The target is a CarD-like/TRCF RNAP-interacting domain-containing protein from Clostridia.

Target sequence: MFEIGDKVVYGVVGVCEVENIDTPPIKGISGDYYFLQPVFDSKGIIYSPVDSNKVMIRSIMTVKECDKLKERARNCKKDGELSEKVTPMQYDEHMKSQDALKLMHLIRALYVIKNERAKDLRKMKSADSRMLLAARKLLYGEFAAVYNQTFDEVAEEMDAFLSVD

Starting nanobody binder, numbered sequentially: QVQLVETGGGLVQAGGSLRLSCVASGGTFDIKIMGWFRQAPGKERDFVAGILLINDPPYYQDSVKGRFTISRDNAKNTVYLQMNSLKPEDTAVYYCKANRGYDFFGPSEYDVWGRGTLVTVSS

All structures and binding outcomes here are computed, not measured.

## Design 1: G106K

After G106K, does the binder bind the target more or less avidly?

Prediction: More avidly, it seems. Neither glycine nor lysine at this CDR3 position keeps a steady hold on the target, so the contacts do not explain the gain. This design becomes the baseline, the best so far, on which further mutations are made.

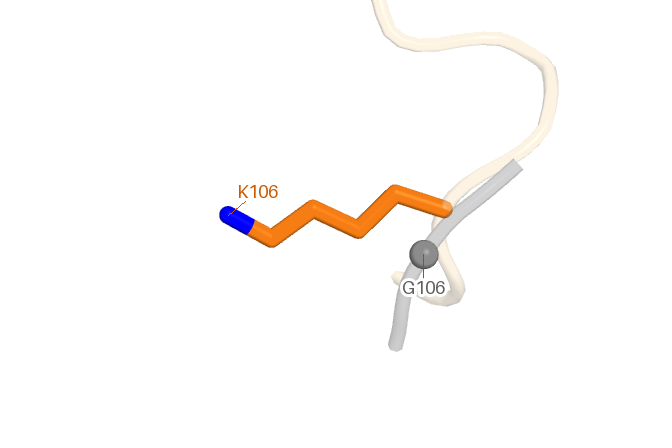
G106K, with the old side chain gray and the new one orange; target residues, otherwise blue, are too distant to draw. Dashes in these pictures mark polar contacts in a single prediction; the description keeps to bonds found in a majority of the models.

## Design 2: K32Y+G101L

Is K32Y+G101L expected to increase the binder's affinity?

Prediction: No; a large decrease is expected. K32 in CDR1 grazes target D41, and G101 in CDR3 grazes target K43. The mutant cannot be placed reliably on the target. Losing a positive charge near an aspartate, or crowding a glycine site, could be responsible. The baseline stands.

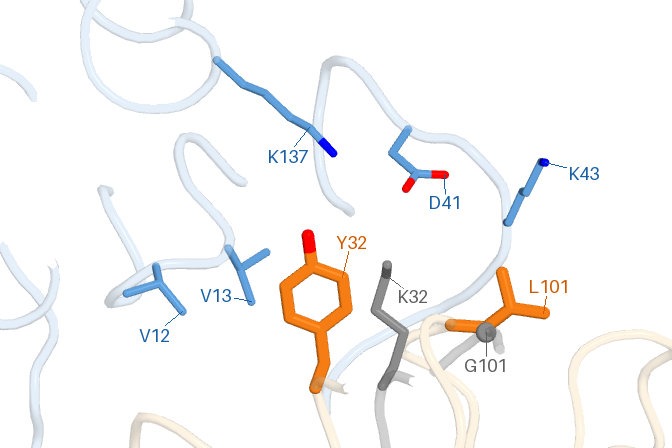
K32Y+G101L with target V12, V13, D41 and K43.

## Design 3: D56T+Y59E

Is D56T+Y59E an upgrade over the baseline for binding?

Prediction: No, it's a large downgrade. In CDR2, D56 makes a backbone hydrogen bond to target Y10, while binder Y59 lies against target Y33 and Y47 and hydrogen-bonds to the latter's backbone. No trustworthy bound arrangement remains, perhaps because glutamate is a poor substitute for a ring among aromatic neighbors. Both mutations are dropped.

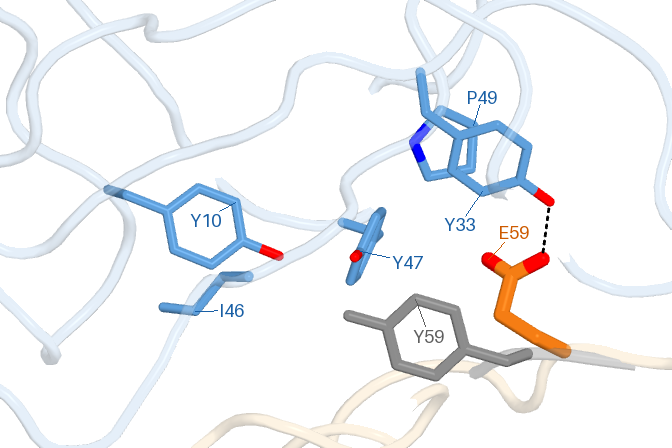
Y59E with target Y10, Y33 and Y47.

## Design 4: D103E+F105Y

Does D103E+F105Y give the target a stronger partner than the baseline?

Prediction: No, a weaker one. In CDR3, either acid at 103 rests against target G44. Binder F105 meets target I26, I29 and Y47, but tyrosine loses I29. Its hydroxyl may suit this greasy patch poorly, though D103E could contribute. Neither is kept.

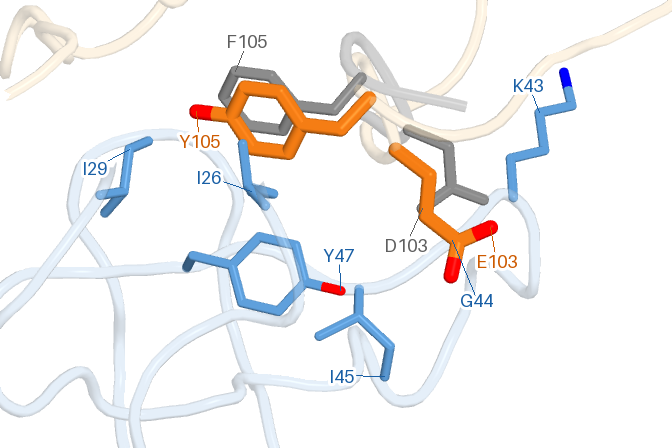
D103E+F105Y with target I26, I29, G44 and Y47.

## Design 5: I54M+Y59H

If I54M+Y59H goes into CDR2, is the complex more or less stable?

Prediction: Less stable. Methionine gives up isoleucine's contact with target V12. Histidine touches target P49 instead of Y33 and Y47, losing the hydrogen bond too. Binder N55, P57 and Y102 pick up target K96, K54 and D41, respectively, apparently without making up the difference. The baseline stays.

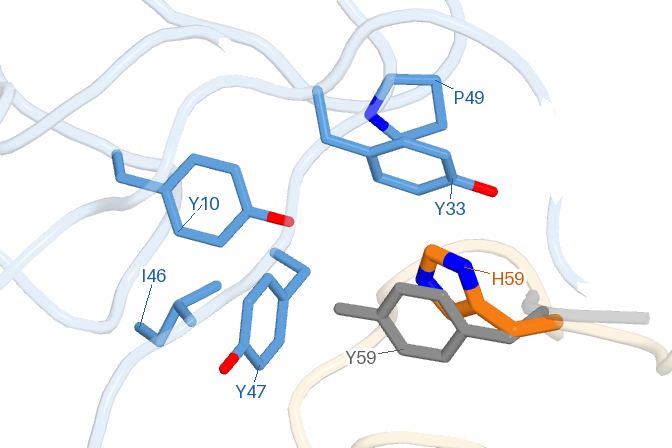
Y59H with target Y33, Y47 and P49.

## Design 6: F29Y+R100K

After F29Y+R100K, does the binder bind more or less avidly?

Prediction: Apparently neither; binding looks unchanged. Position 29 in CDR1 loses a faint contact with target R130, while lysine at 100 in CDR3 brushes target K43 just as arginine does. These conservative changes at the fringe seem tolerated, but are not carried forward.

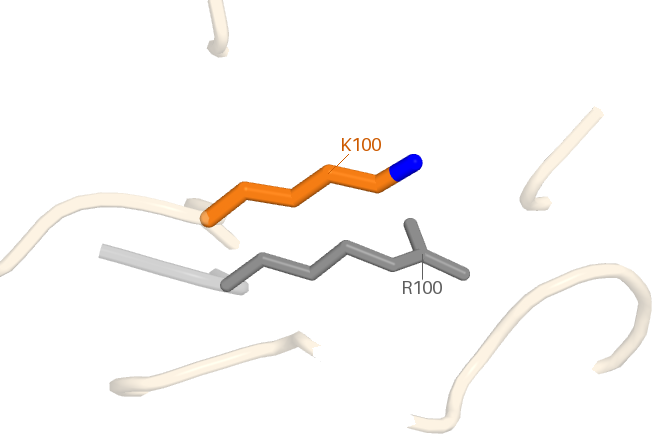
R100K, with no target residue near enough to draw.

## Design 7: Y59E+D103S

Is Y59E+D103S expected to raise affinity?

Prediction: No; a steep fall is expected. In the baseline, binder Y59 engages target Y33 and Y47, and binder D103 meets target G44. The mutant has no dependable placement and is discarded. Y59E is the likelier cause, since it also appears in design 3, though neither design isolates it.

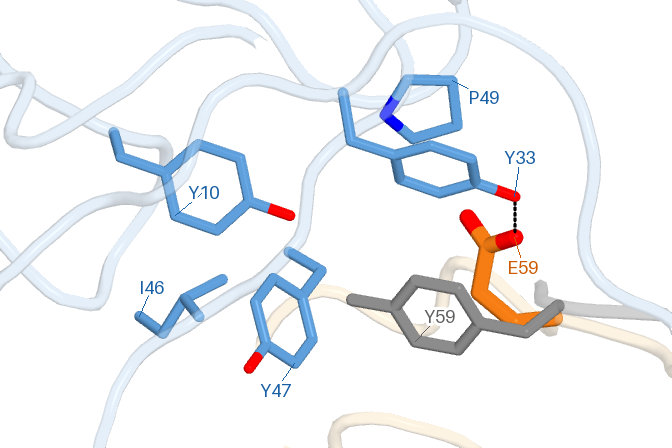
Y59E with target Y33, I46 and Y47.

## Design 8: Y102L

Is Y102L an upgrade for binding?

Prediction: No, it's a severe downgrade. Y102 in CDR3 nestles against target V13, P38 and I46, and its backbone hydrogen-bonds to that of target K43. With leucine, the binding mode becomes uncertain. Leucine is hydrophobic too, so the site probably needs the ring's reach and flat shape. Tyrosine stays.

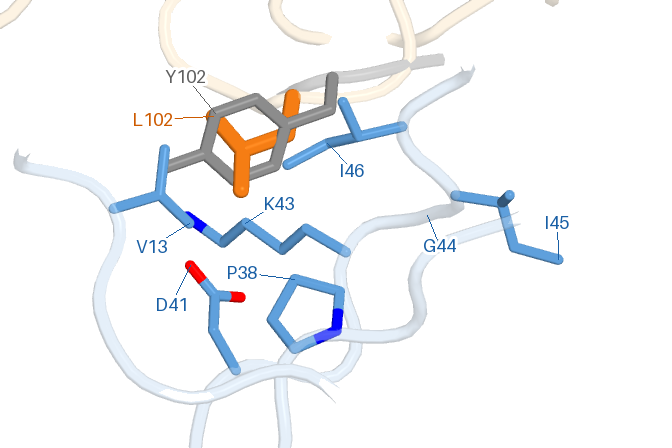
Y102L with target V13, P38, K43 and I46.

## Design 9: D56G+Y59R

Does D56G+Y59R give the target a stronger partner?

Prediction: No, a far weaker one. The baseline's CDR2 contacts with target Y10, Y33 and Y47 give way to a complex that cannot be modelled with confidence. Glycine may loosen the loop, and flexible, charged arginine may fit the aromatic patch poorly. The pair is set aside.

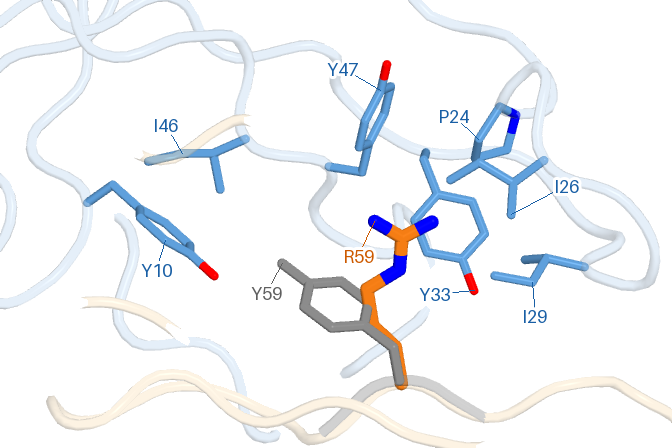
Y59R, laid onto the earlier design's pose, with target I26, I29, Y33 and Y47.

## Design 10: F105L

With F105L in the binder, is the complex more or less stable?

Prediction: Less stable. Phenylalanine at this CDR3 position spans target I26, I29 and Y47, whereas leucine reaches only I26. The smaller side chain presumably buries less of the hydrophobic patch. Phenylalanine stays.

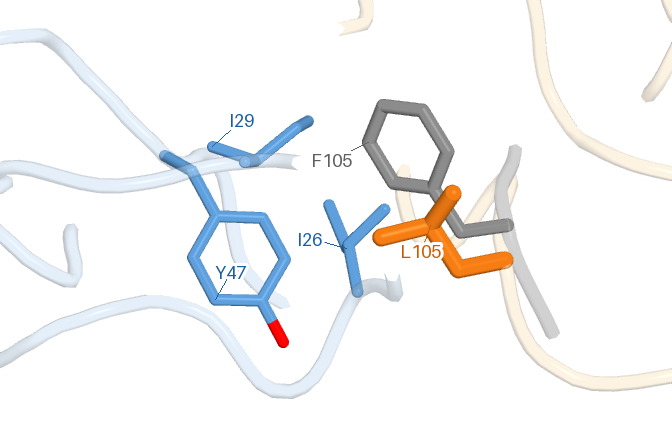
F105L with target I26, I29 and Y47.

## Design 11: I54A+D56F

After I54A+D56F, does the binder bind more or less avidly?

Prediction: More avidly, it seems. In CDR2, alanine loses the contact with target V12, but position 56 trades its backbone hydrogen bond for contacts with target Y10, V12, V13 and V55. Binder Y102 also gains target G44 and loses V13. Covering nonpolar surface with a ring plausibly helps, although neither mutation is tested alone. Both join G106K in the baseline.

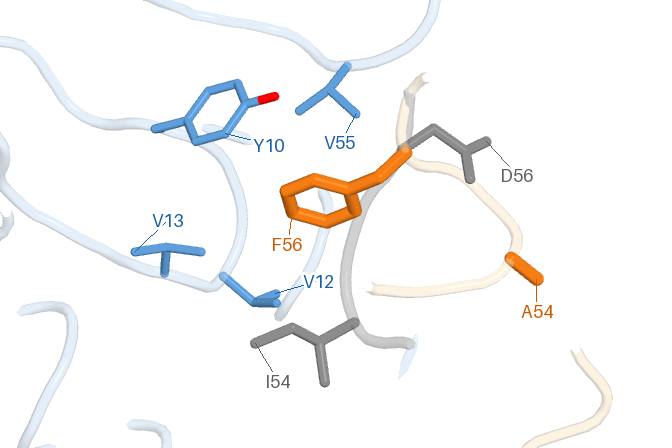
I54A+D56F with target Y10, V12, V13 and V55.

## Design 12: L53M

Is L53M expected to increase affinity over the new baseline?

Prediction: No; no change is expected. L53 in CDR2 only skims target V12, and methionine makes no lasting contact, suggesting that this touch matters little. The baseline keeps leucine.

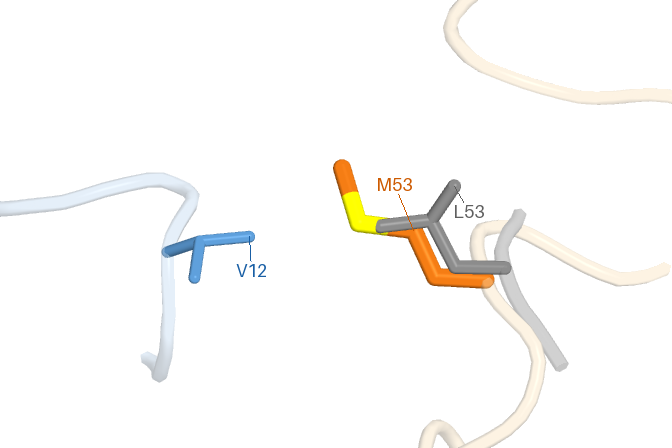
L53M with target V12.

## Design 13: P58A+D103E

Is P58A+D103E an upgrade for binding?

Prediction: No, it's a downgrade. Position 58 in CDR2 loses a glancing contact with target K54. Position 103 in CDR3 still brushes target K43 and G44, but no longer I45. Such small differences explain little; removing proline may loosen the backbone beside binder Y59. Neither mutation is kept.

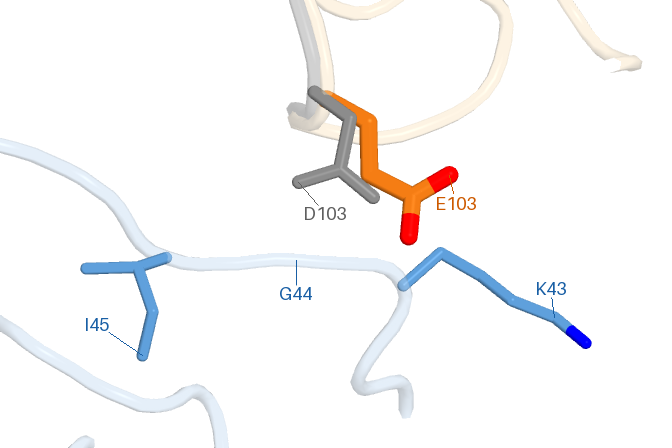
D103E with target K43, G44 and I45.

## Design 14: Y59D+F105N

Does Y59D+F105N give the target a stronger partner?

Prediction: No, a much weaker one. Both baseline rings touch target Y47, with binder Y59 also meeting target Y33 and binder F105 meeting target I26. Short polar replacements leave no reliable bound structure, probably because they cannot cover this surface. The baseline holds.

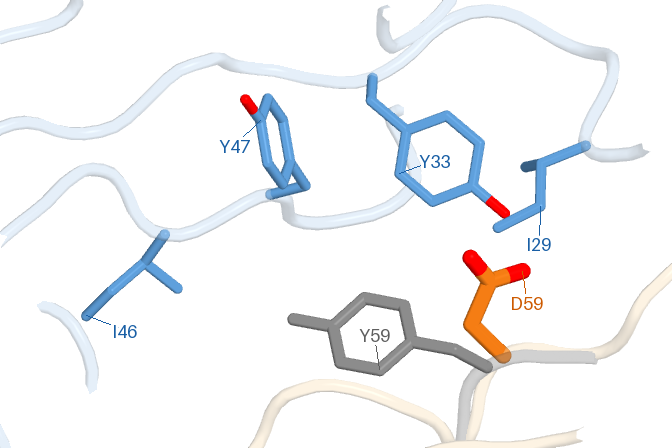
Y59D, laid onto the earlier design's pose, with target I29, Y33 and Y47.

## Design 15: F56L+Y59E

If F56L+Y59E goes into CDR2, is the complex more or less stable?

Prediction: Far less stable. The mutations remove the ring covering target Y10, V12, V13 and V55 and the one against target Y33 and Y47, leaving the binder's position unresolved. Every design with Y59E fares this poorly, so we learn little about F56L. Both are dropped.

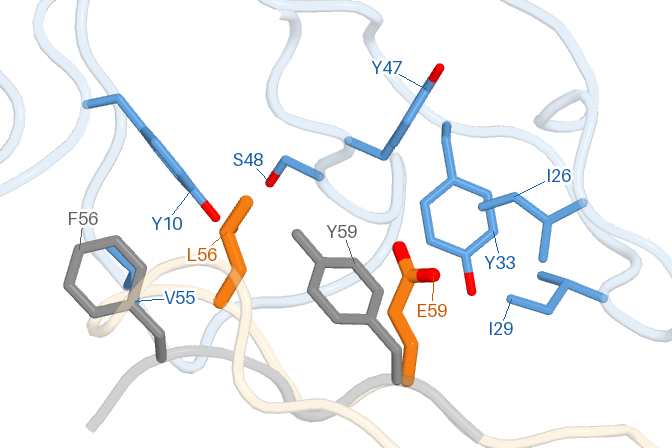
F56L+Y59E, laid onto the earlier design's pose, with target Y10, Y33, Y47 and V55.

## Design 16: N55Y+Y102T

After N55Y+Y102T, does the binder bind more or less avidly?

Prediction: Much less avidly, it seems. N55 in CDR2 lightly touches target K54, V55 and K96; tyrosine settles against K96. Threonine at binder 102 keeps target I46 and hydrogen-bonds to the G44 backbone, but loses P38 and K43, including the backbone bond. Binder F56 and Y110 also lose target V12 and K43, respectively. Given design 8, the missing ring at 102 is the likelier cause. The baseline is unchanged.

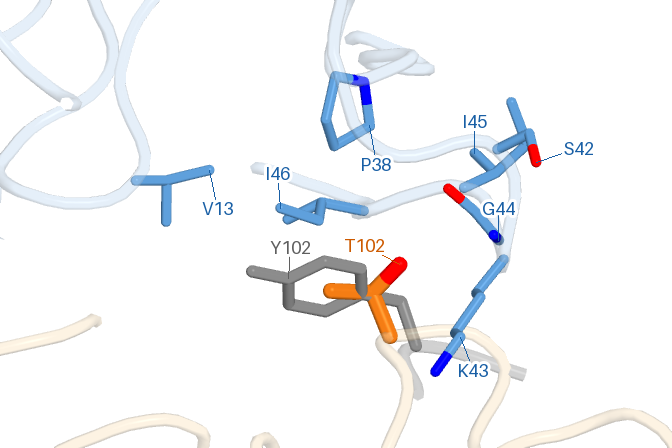
Y102T with target P38, K43, G44 and I46.

## Design 17: P57V+F104I

Is P57V+F104I expected to increase affinity?

Prediction: Yes, an increase is expected. P57 in CDR2 touches target P49, S52, K54 and V55, while valine keeps only V55. In CDR3, F104 has no steady contact, and isoleucine just reaches target Y47. Binder F56 loses target Y10, V12 and V13, but binder L52 now leans on target Y10, binder N55 hydrogen-bonds to it, and binder Y102 regains target V13. The gain may come from the loops resettling, with neither mutation's share known. Both are kept.

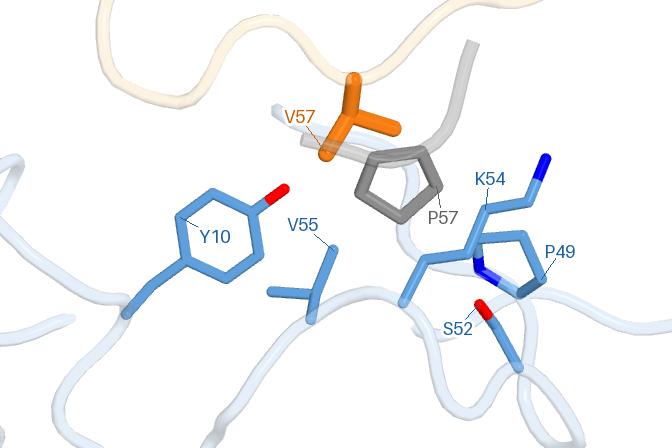
P57V with target P49, S52, K54 and V55.

## What the target wants

The best design is I54A+D56F+P57V+F104I+G106K, predicted to bind far better than the start, with a confidently modelled interface.

Final sequence: QVQLVETGGGLVQAGGSLRLSCVASGGTFDIKIMGWFRQAPGKERDFVAGILLANFVPYYQDSVKGRFTISRDNAKNTVYLQMNSLKPEDTAVYYCKANRGYDIFKPSEYDVWGRGTLVTVSS

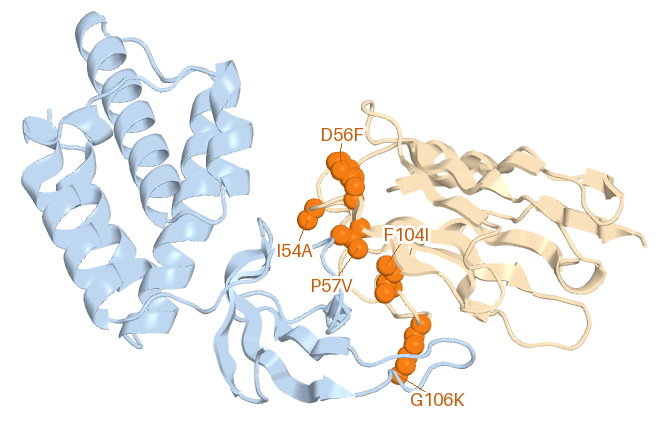
The final complex, with the target pale blue, the binder pale orange and side chains that differ from the start as orange spheres.

The predictions favor three aromatic anchors on the binder. Tyrosine at 102 covers target V13, P38 and I46 and pairs with the K43 backbone. Phenylalanine at 105 spans target P24, I26, I29 and Y47. Tyrosine at 59 offers target Y47 both a ring and a hydrogen bond, though its evidence comes only from paired mutations.

Polar contacts surround these anchors in the final model. Binder K32 and framework D46 form salt bridges with target D41 and K27, respectively, and framework D62 hydrogen-bonds to target G28 and S30. None is tested alone.

The predictions also favor nonpolar CDR2 residues in combination, A54 with F56, and V57 with CDR3's I104, along with lysine at binder 106, which touches target I26 in the final model. Conservative swaps at binder 29, 53 and 100 look neutral. The predictions argue against charged residues or histidine at 59, smaller side chains at 102 and 105, and the pairs K32Y+G101L, D103E+F105Y and P58A+D103E.